The target is accessory gene regulator protein A from Listeria.

Target sequence: MNIFLIEDDFLHREFIENGILTSTQKLGIISEMHTISNIPAFIEQLEKVPVMDNDIYFLDIDLKEILSGIDIAELIRRKNPHCYLYFITAFENKGIEIINRQILPSGYLTKNPDNLDSISEQLLSTFKTIQEKEMQKALTGDIVLKNGSERVFLRKKDIVFIQTLKGSKNYSEINCKNRSLFVRYPISVLKELFEETNFYTNLKSFIINTNEITLIDRKLGIIHFDYGYELYASKKIIDKLLKHLNS

Starting nanobody sequence: AVQLQASGGGFVQPGGSLRLSCAASGFTRSRTNIGWFRQAPGKEREFVSYIITGDGTTYYEDSVKGRFTISRDNSKNTVYLQMNSLRAEDTATYYCAAGRVSDTDDKYYDYWGQGTQVTVSS

Predicted complex (target, then binder):
Amino acid sequence: MNIFLIEDDFLHREFIENGILTSTQKLGIISEMHTISNIPAFIEQLEKVPVMDNDIYFLDIDLKEILSGIDIAELIRRKNPHCYLYFITAFENKGIEIINRQILPSGYLTKNPDNLDSISEQLLSTFKTIQEKEMQKALTGDIVLKNGSERVFLRKKDIVFIQTLKGSKNYSEINCKNRSLFVRYPISVLKELFEETNFYTNLKSFIINTNEITLIDRKLGIIHFDYGYELYASKKIIDKLLKHLNS
Amino acid sequence: AVQLQASGGGFVQPGGSLRLSCAASGFTRSRTNIGWFRQAPGKEREFVSYIITGDGTTYYEDSVKGRFTISRDNSKNTVYLQMNSLRAEDTATYYCAAGRVSDTDDKYYDYWGQGTQVTVSS
């Protein structure tokens, strides 16, 4: 999961970051924390990088910028209607504007300027809610993997391809649209999760999301994907894949 | 609908140059393989060159390497074949073709344009 924090007050940011880190560690959530200090650069990247359904945004409404937290939230929601979007606010009543702009936030957190530690309990409760929603999605066909003491939450639609980690057949590399992860699962075990899907699993060392293939260069032995991925394969592997795609 | 239109053929003397154009439309994917093939009378259709849109990867048949250059105009969705140092053996009908698989075998190309005639003669 990717977690984004947009808060321009240095002290508030530190407390919120610590609350997020403590909550994810306590719940065993694998995440990557992105604290945004350059809002214009973030907006530019937002246009280029996909927003995933399990991305988490924490937005201060009262940013000291040309764009408010509500403006940024609207941009994020235009990209993905399903991601987790939380406002952090102190005593401001912006609810009517948020409703009228159809932002549909996942929730609100209140910060008390006189006791910034109060945010930590709200953050833990927020992550418990997110974890419960992700677990319910796993029961309906999404993937939850145990990776040591941590849980990995994946959507099949976010996976581009999976391959055996070279030199370690008990590990697999899962290549998603905006990140890669390593999990302690043999690829043969992972294949069972993709039965009756568009994924091609009849290869020794690969599981390929066939919907994500953009082009196959048979001459040069390259399977092309978007998101900066390409997979080099023997002509034998490519011919097996092409036979499947043409059937 | 995917459409390919080849143009720019003509008559040229040995050692001369021509530029063929392939206007491609109806492709919605980030990458497409666009290739040139040629067929002389009484001969089998043969591969000339391909380009992959998006990253610009190219491949050439050995007999045209160094003489022919395939390129793409990103703003016009047009693929060019610049043919230099033309020889009599380059005389053929030239076809542009497209597909989702890059290879020298024409069976991997799903869409074909009409041919344009290139004649190299003194």

All structures and binding outcomes here are computed predictions, not measurements.

The first candidate carries T57R and S102Q. The binder's Thr57, in CDR2, only grazes target Asp217 and Leu220. Its Ser102, in CDR3, rests against Asp217 and forms backbone-to-backbone hydrogen bonds with target Ile216, Arg218 and Lys219. In summary, the pair is a large predicted setback, and the starting design remains the incumbent. No reliable bound arrangement emerges. Glutamine may be too long for a spot where the backbones lie so close, though Arg57 could also be responsible.

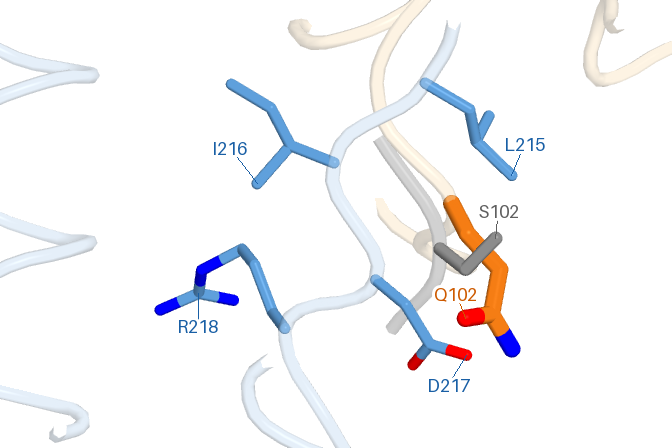
S102Q beside target Leu215 to Arg218, with the old side chain gray, the new one orange and target residues blue. Here and below, any dashes link polar atoms that lie close in one sampled model; the discussion ignores those that don't recur across predictions.

The next candidate combines R100K and S102A in CDR3. Arg100 hydrogen bonds to the backbone of target Ile213 and pairs its own backbone with Ile216, while Ser102 lies along Ile216 to Lys219. The predicted outcome is a gain in binding, and both mutations enter the incumbent. Ala102 keeps all of serine's contacts, Lys100 only brushes target Leu215 and Ile216, and binder Tyr59 now meets target Leu220. The serine hydroxyl seems dispensable, as expected for bonds made through the backbone, but either mutation could account for the gain.

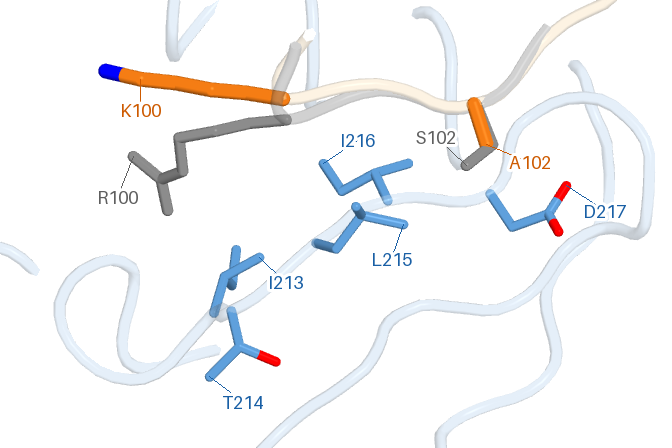
S102A and R100K beside target Ile213 to Asp217.

R29Y and T104R come next. Arg29, in CDR1, makes glancing contact with target Ile213 and Thr214, and Thr104, in CDR3, leans on target Lys219. Predicted affinity after these mutations is sharply reduced, so neither is kept. The binder cannot be placed with confidence. An arginine beside Lys219 could bring charge repulsion, although its effect cannot be separated from the tyrosine's.

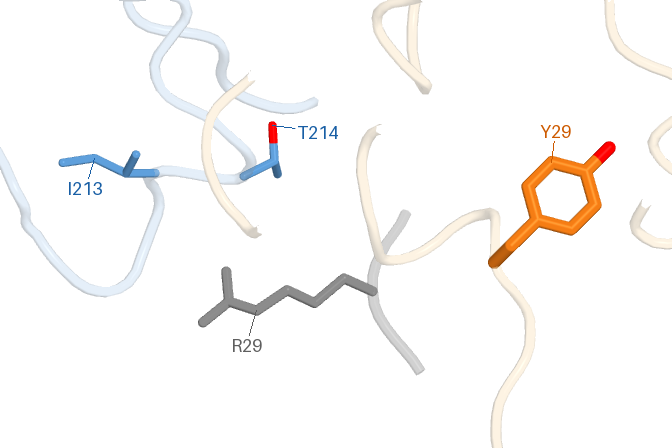
R29Y overlaid on the incumbent's pose, near target Ile213 and Thr214.

Another candidate pairs N33I with D103Q. Asn33, in CDR1, scarcely reaches target Leu215, whereas Asp103, in CDR3, lies against target Arg218 and forms a salt bridge with it. The modelled complex is far weaker than the incumbent's, and the pair is dropped. There is no dependable structure to inspect, but losing the negative charge opposite Arg218 is a plausible cause.

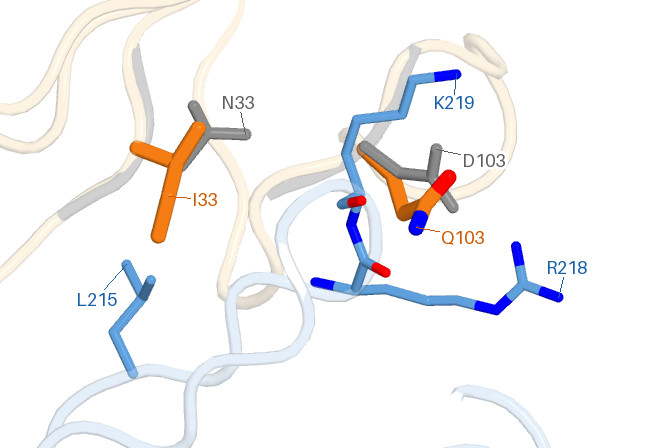
D103Q and N33I overlaid on the incumbent's pose, with target Leu215, Arg218 and Lys219.

G99F and A102V both alter CDR3. Gly99 skims target Leu215, and Ala102 makes the backbone bonds to target Ile216, Arg218 and Lys219. Swapping them in is expected to leave a much weaker binder, so the incumbent stands. The bound position becomes uncertain. Both mutations add bulk, and either might hold the loop too far from the target for the backbones to pair.

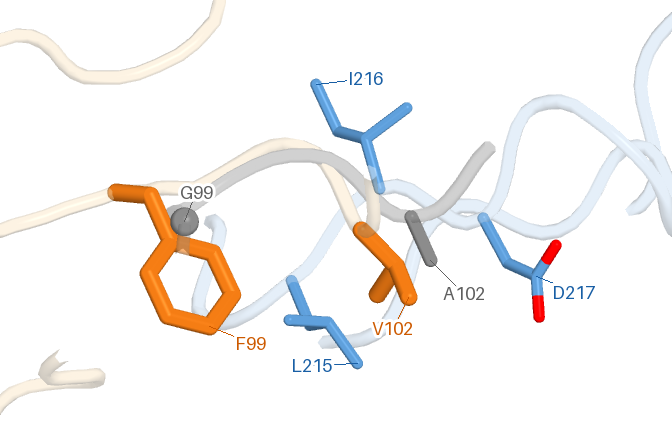
A102V and G99F beside target Leu215, Ile216 and Asp217.

The following candidate has V101L and T104S. In CDR3, Val101 sits against Leu242 on a target helix, and Thr104 against target Lys219. The prediction amounts to a large setback, and neither mutation is carried forward. No trustworthy pose is available to explain why such conservative changes cost so much. One possibility is that the longer leucine does not fit against Leu242.

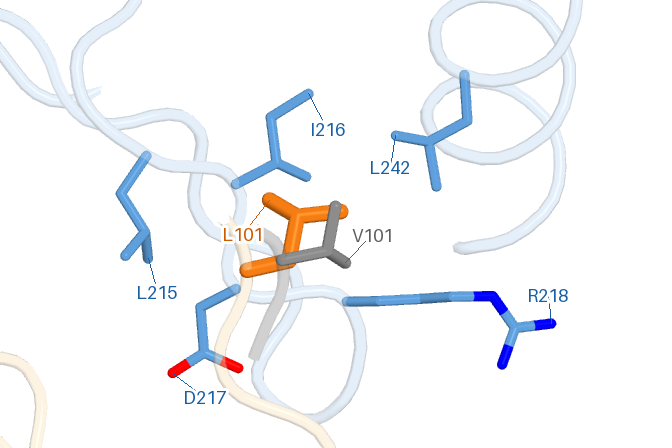
V101L overlaid on the incumbent's pose, with target Leu215 to Arg218 and Leu242.

R29L and R31E both fall in CDR1. Arg29 lightly touches target Ile213 and Thr214. Arg31 hydrogen bonds to target Thr214 and the Phe225 backbone, lies across Thr214, Leu215 and His224, and forms a salt bridge with Asp226. The computed outcome is a large loss of binding, and the incumbent is unchanged. The variant finds no convincing placement. Glutamate would put a negative charge near Asp226, making repulsion a likely contributor.

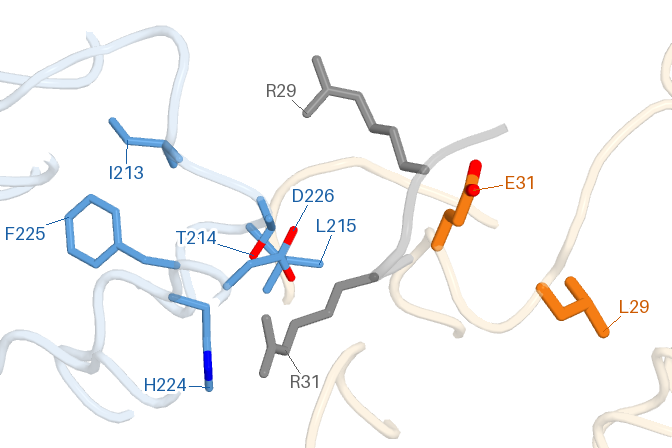
R31E and R29L overlaid on the incumbent's pose, with target Ile213 to Leu215 and His224 to Asp226.

R31N and T32W change the same loop. Arg31 reaches from target Thr214 across to Asp226, while Thr32 just grazes target Leu215. Predicted affinity improves, and this candidate becomes the incumbent. Asn31 keeps the hydrogen bond to Thr214 and the packing against Thr214 and Leu215, but gives up His224, Phe225 and the salt bridge. Trp32 still only grazes Leu215. Binder Ser30 also loses its bond to target Asp226, and binder Ile52 its contact with target Asp217. These losses do not explain the gain, but they suggest that the Asp226 salt bridge is optional.

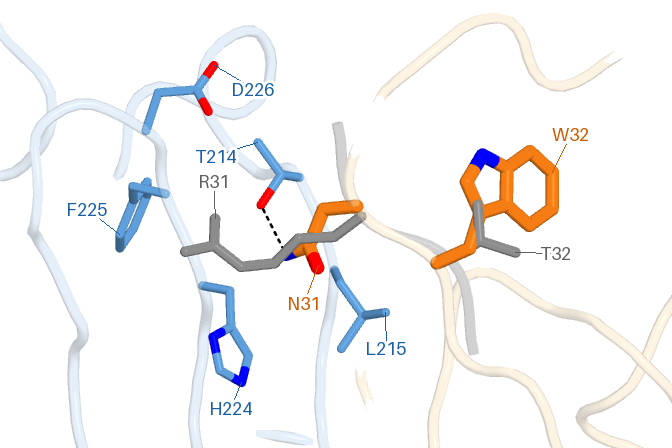
R31N and T32W with target Thr214, Leu215 and His224 to Asp226.

Next are D55S and K100L. Asp55, in CDR2, sits near the like charge of target Glu230. In the current incumbent, Lys100 hydrogen bonds to the backbone of target Thr214 and pairs its own backbone with Ile216. The complex is predicted to hold about as tightly as the incumbent's, so the pair is not adopted. Ser55 faintly contacts target His224 and Glu230, and Leu100 keeps only the Ile216 bond. Either the relieved repulsion and the lost bond both matter little, or they offset each other.

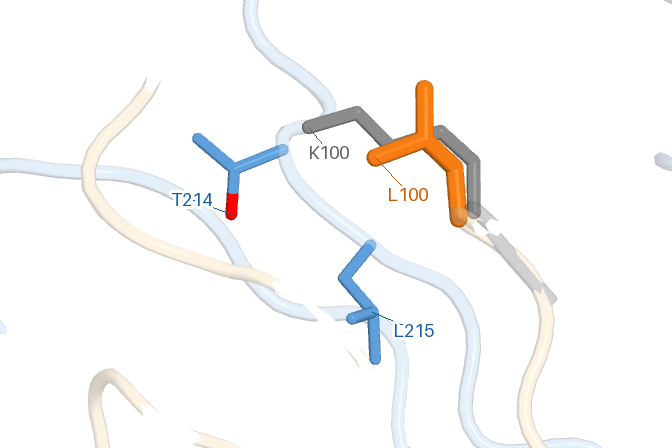
K100L beside target Thr214 and Leu215.

K100R is then paired with Y108W. Lys100 bonds to the target backbone at Thr214 and Ile216, and Tyr108, also in CDR3, lies against target Arg218 and hydrogen bonds to it. Swapping these in gives an about equally good binder in the prediction, and the incumbent stays. Arg100 makes the same bonds as lysine. Trp108 loses the hydrogen bond but contacts both Arg218 and target Leu242, while binder Asn31 slips off target Leu215. The larger ring may make up for what is lost.

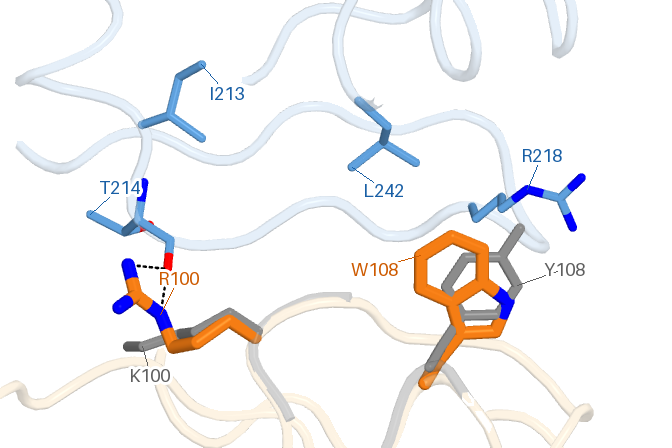
K100R and Y108W with target Ile213, Thr214, Arg218 and Leu242.

Another candidate joins N33A to K100L. Asn33 has marginal contact with target Leu215, and Lys100 bonds to the backbone of target Thr214 and Ile216. In summary, this is a predicted improvement, and both mutations pass into the incumbent. Ala33 remains at the fringe of Leu215 and Leu100 retains the Ile216 backbone bond, so no new contact accounts for the result. Since K100L made no difference alongside D55S, the smaller residue at 33 may be what helps, though N33A is not tested alone.

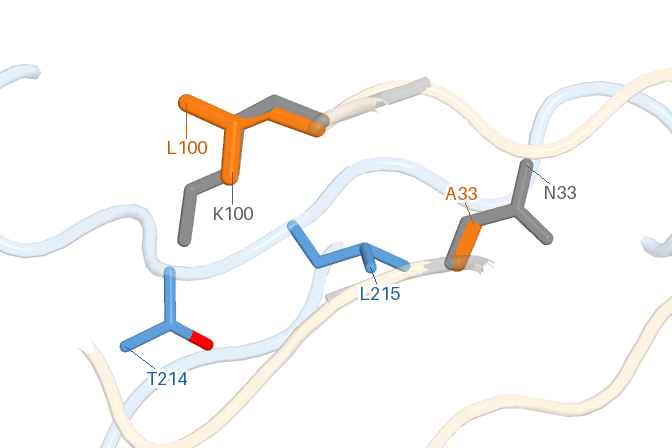
K100L and N33A beside target Thr214 and Leu215.

T104S and Y108F follow. Thr104 rests on target Lys219, and Tyr108 meets target Arg218 through packing and a hydrogen bond. The modelled outcome is no real change in binding, and neither is retained. Ser104 hydrogen bonds to Lys219, while Phe108 keeps the packing without the bond, suggesting that the ring matters more than its hydroxyl. Serine being tolerated here also points to V101L as the likelier problem in the earlier pairing with T104S.

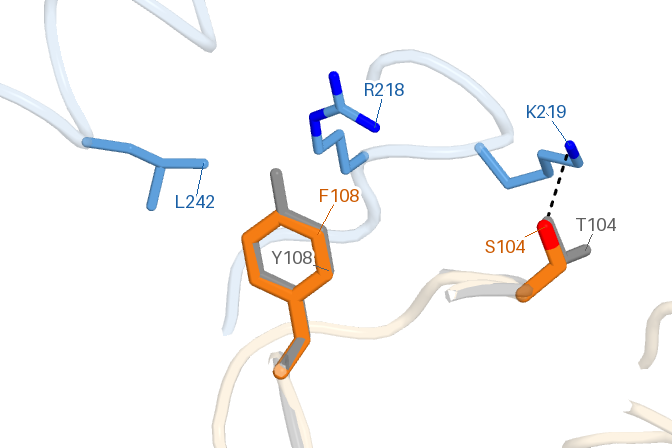
Y108F and T104S with target Arg218, Lys219 and Leu242.

Y108F is also combined with I52L. Ile52, in CDR2, sits against target Leu215, and Tyr108 has its ring and hydrogen bond at target Arg218. Computed affinity is essentially unchanged, leaving the incumbent in place. Leu52 touches target His224 as well as Leu215, and Phe108 again lies on Arg218. Both swaps appear to preserve the useful packing.

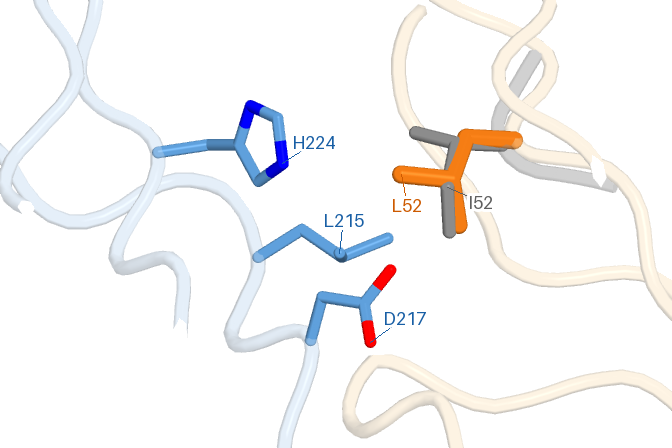
I52L with target Leu215, Asp217 and His224.

The next pair is R29N and T57S. Arg29 brushes target Ile213 and Thr214, and Thr57 brushes target Asp217 and Leu220. This variant is expected to bind about as tightly as the incumbent, which is kept. Neither new residue holds a steady contact with the target, so the original light touches probably contribute little.

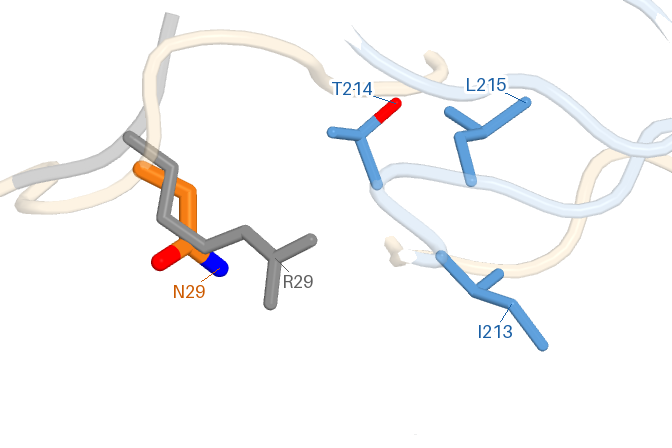
R29N near target Ile213, Thr214 and Leu215.

R29Q comes with D103W. Arg29 is at the edge of target Ile213 and Thr214, and Asp103 forms the salt bridge with target Arg218. Swapping these in leaves a far weaker predicted binder, and both are discarded. Gln29 grazes Thr214. Trp103 lies against Arg218 and target Lys219 with no salt bridge, while binder Thr104 loses Lys219 and binder Tyr108 loses its hold on Arg218. As position 29 has tolerated asparagine, the likelier cause is tryptophan, which removes a charge pair and seems to displace its neighbours.

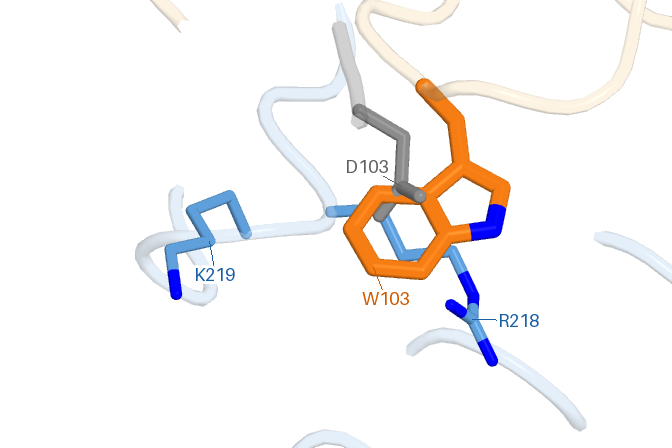
D103W beside target Arg218 and Lys219.

G99V and T104Q make up another CDR3 candidate. Gly99 skims target Leu215, and Thr104 leans on target Lys219. The summary is a large predicted setback, and the incumbent holds. No reliable complex is obtained. Valine may crowd the loop or restrict a shape that glycine allows, and glutamine may be too long at 104, but the two effects cannot be separated.

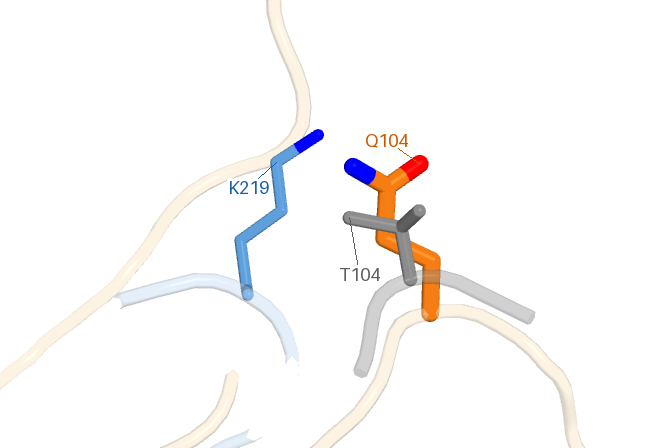
T104Q beside target Lys219.

The best design overall is the incumbent formed by N33A and K100L. It differs from the start by R31N, T32W, N33A, R100L and S102A, is predicted to bind far better, and has a confidently modelled interface.

Final nanobody sequence: AVQLQASGGGFVQPGGSLRLSCAASGFTRSNWAIGWFRQAPGKEREFVSYIITGDGTTYYEDSVKGRFTISRDNSKNTVYLQMNSLRAEDTATYYCAAGLVADTDDKYYDYWGQGTQVTVSS

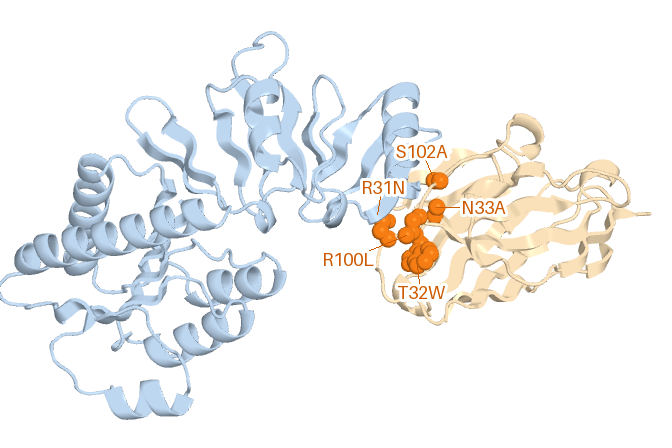
The whole final complex, with the target pale blue, the binder pale orange and side chains that differ from the start as orange spheres.

The predictions favor a binder whose CDR3 backbone, at positions 100 and 102, pairs with the target strand and loop from Ile216 to Lys219. Position 102 suits a small residue such as alanine, while 100 accepts leucine, lysine or arginine. Around this core they favor Val101 against target Leu242, an acidic residue at 103 and an aromatic ring at 108 against target Arg218, and threonine or serine at 104 beside target Lys219.

Outside CDR3, the favored design has Asn31 bonding to target Thr214, accompanied by Trp32 and Ala33, and an aliphatic residue at 52 on target Leu215. Binder Tyr50 and Tyr59 cover target Asp217, Lys219 and Leu220, though neither is varied. The changes to avoid, each inferred from paired mutations, are added bulk at binder positions 99, 101 or 102, long side chains at 104, loss of the charge at 103, and an acidic residue at 31.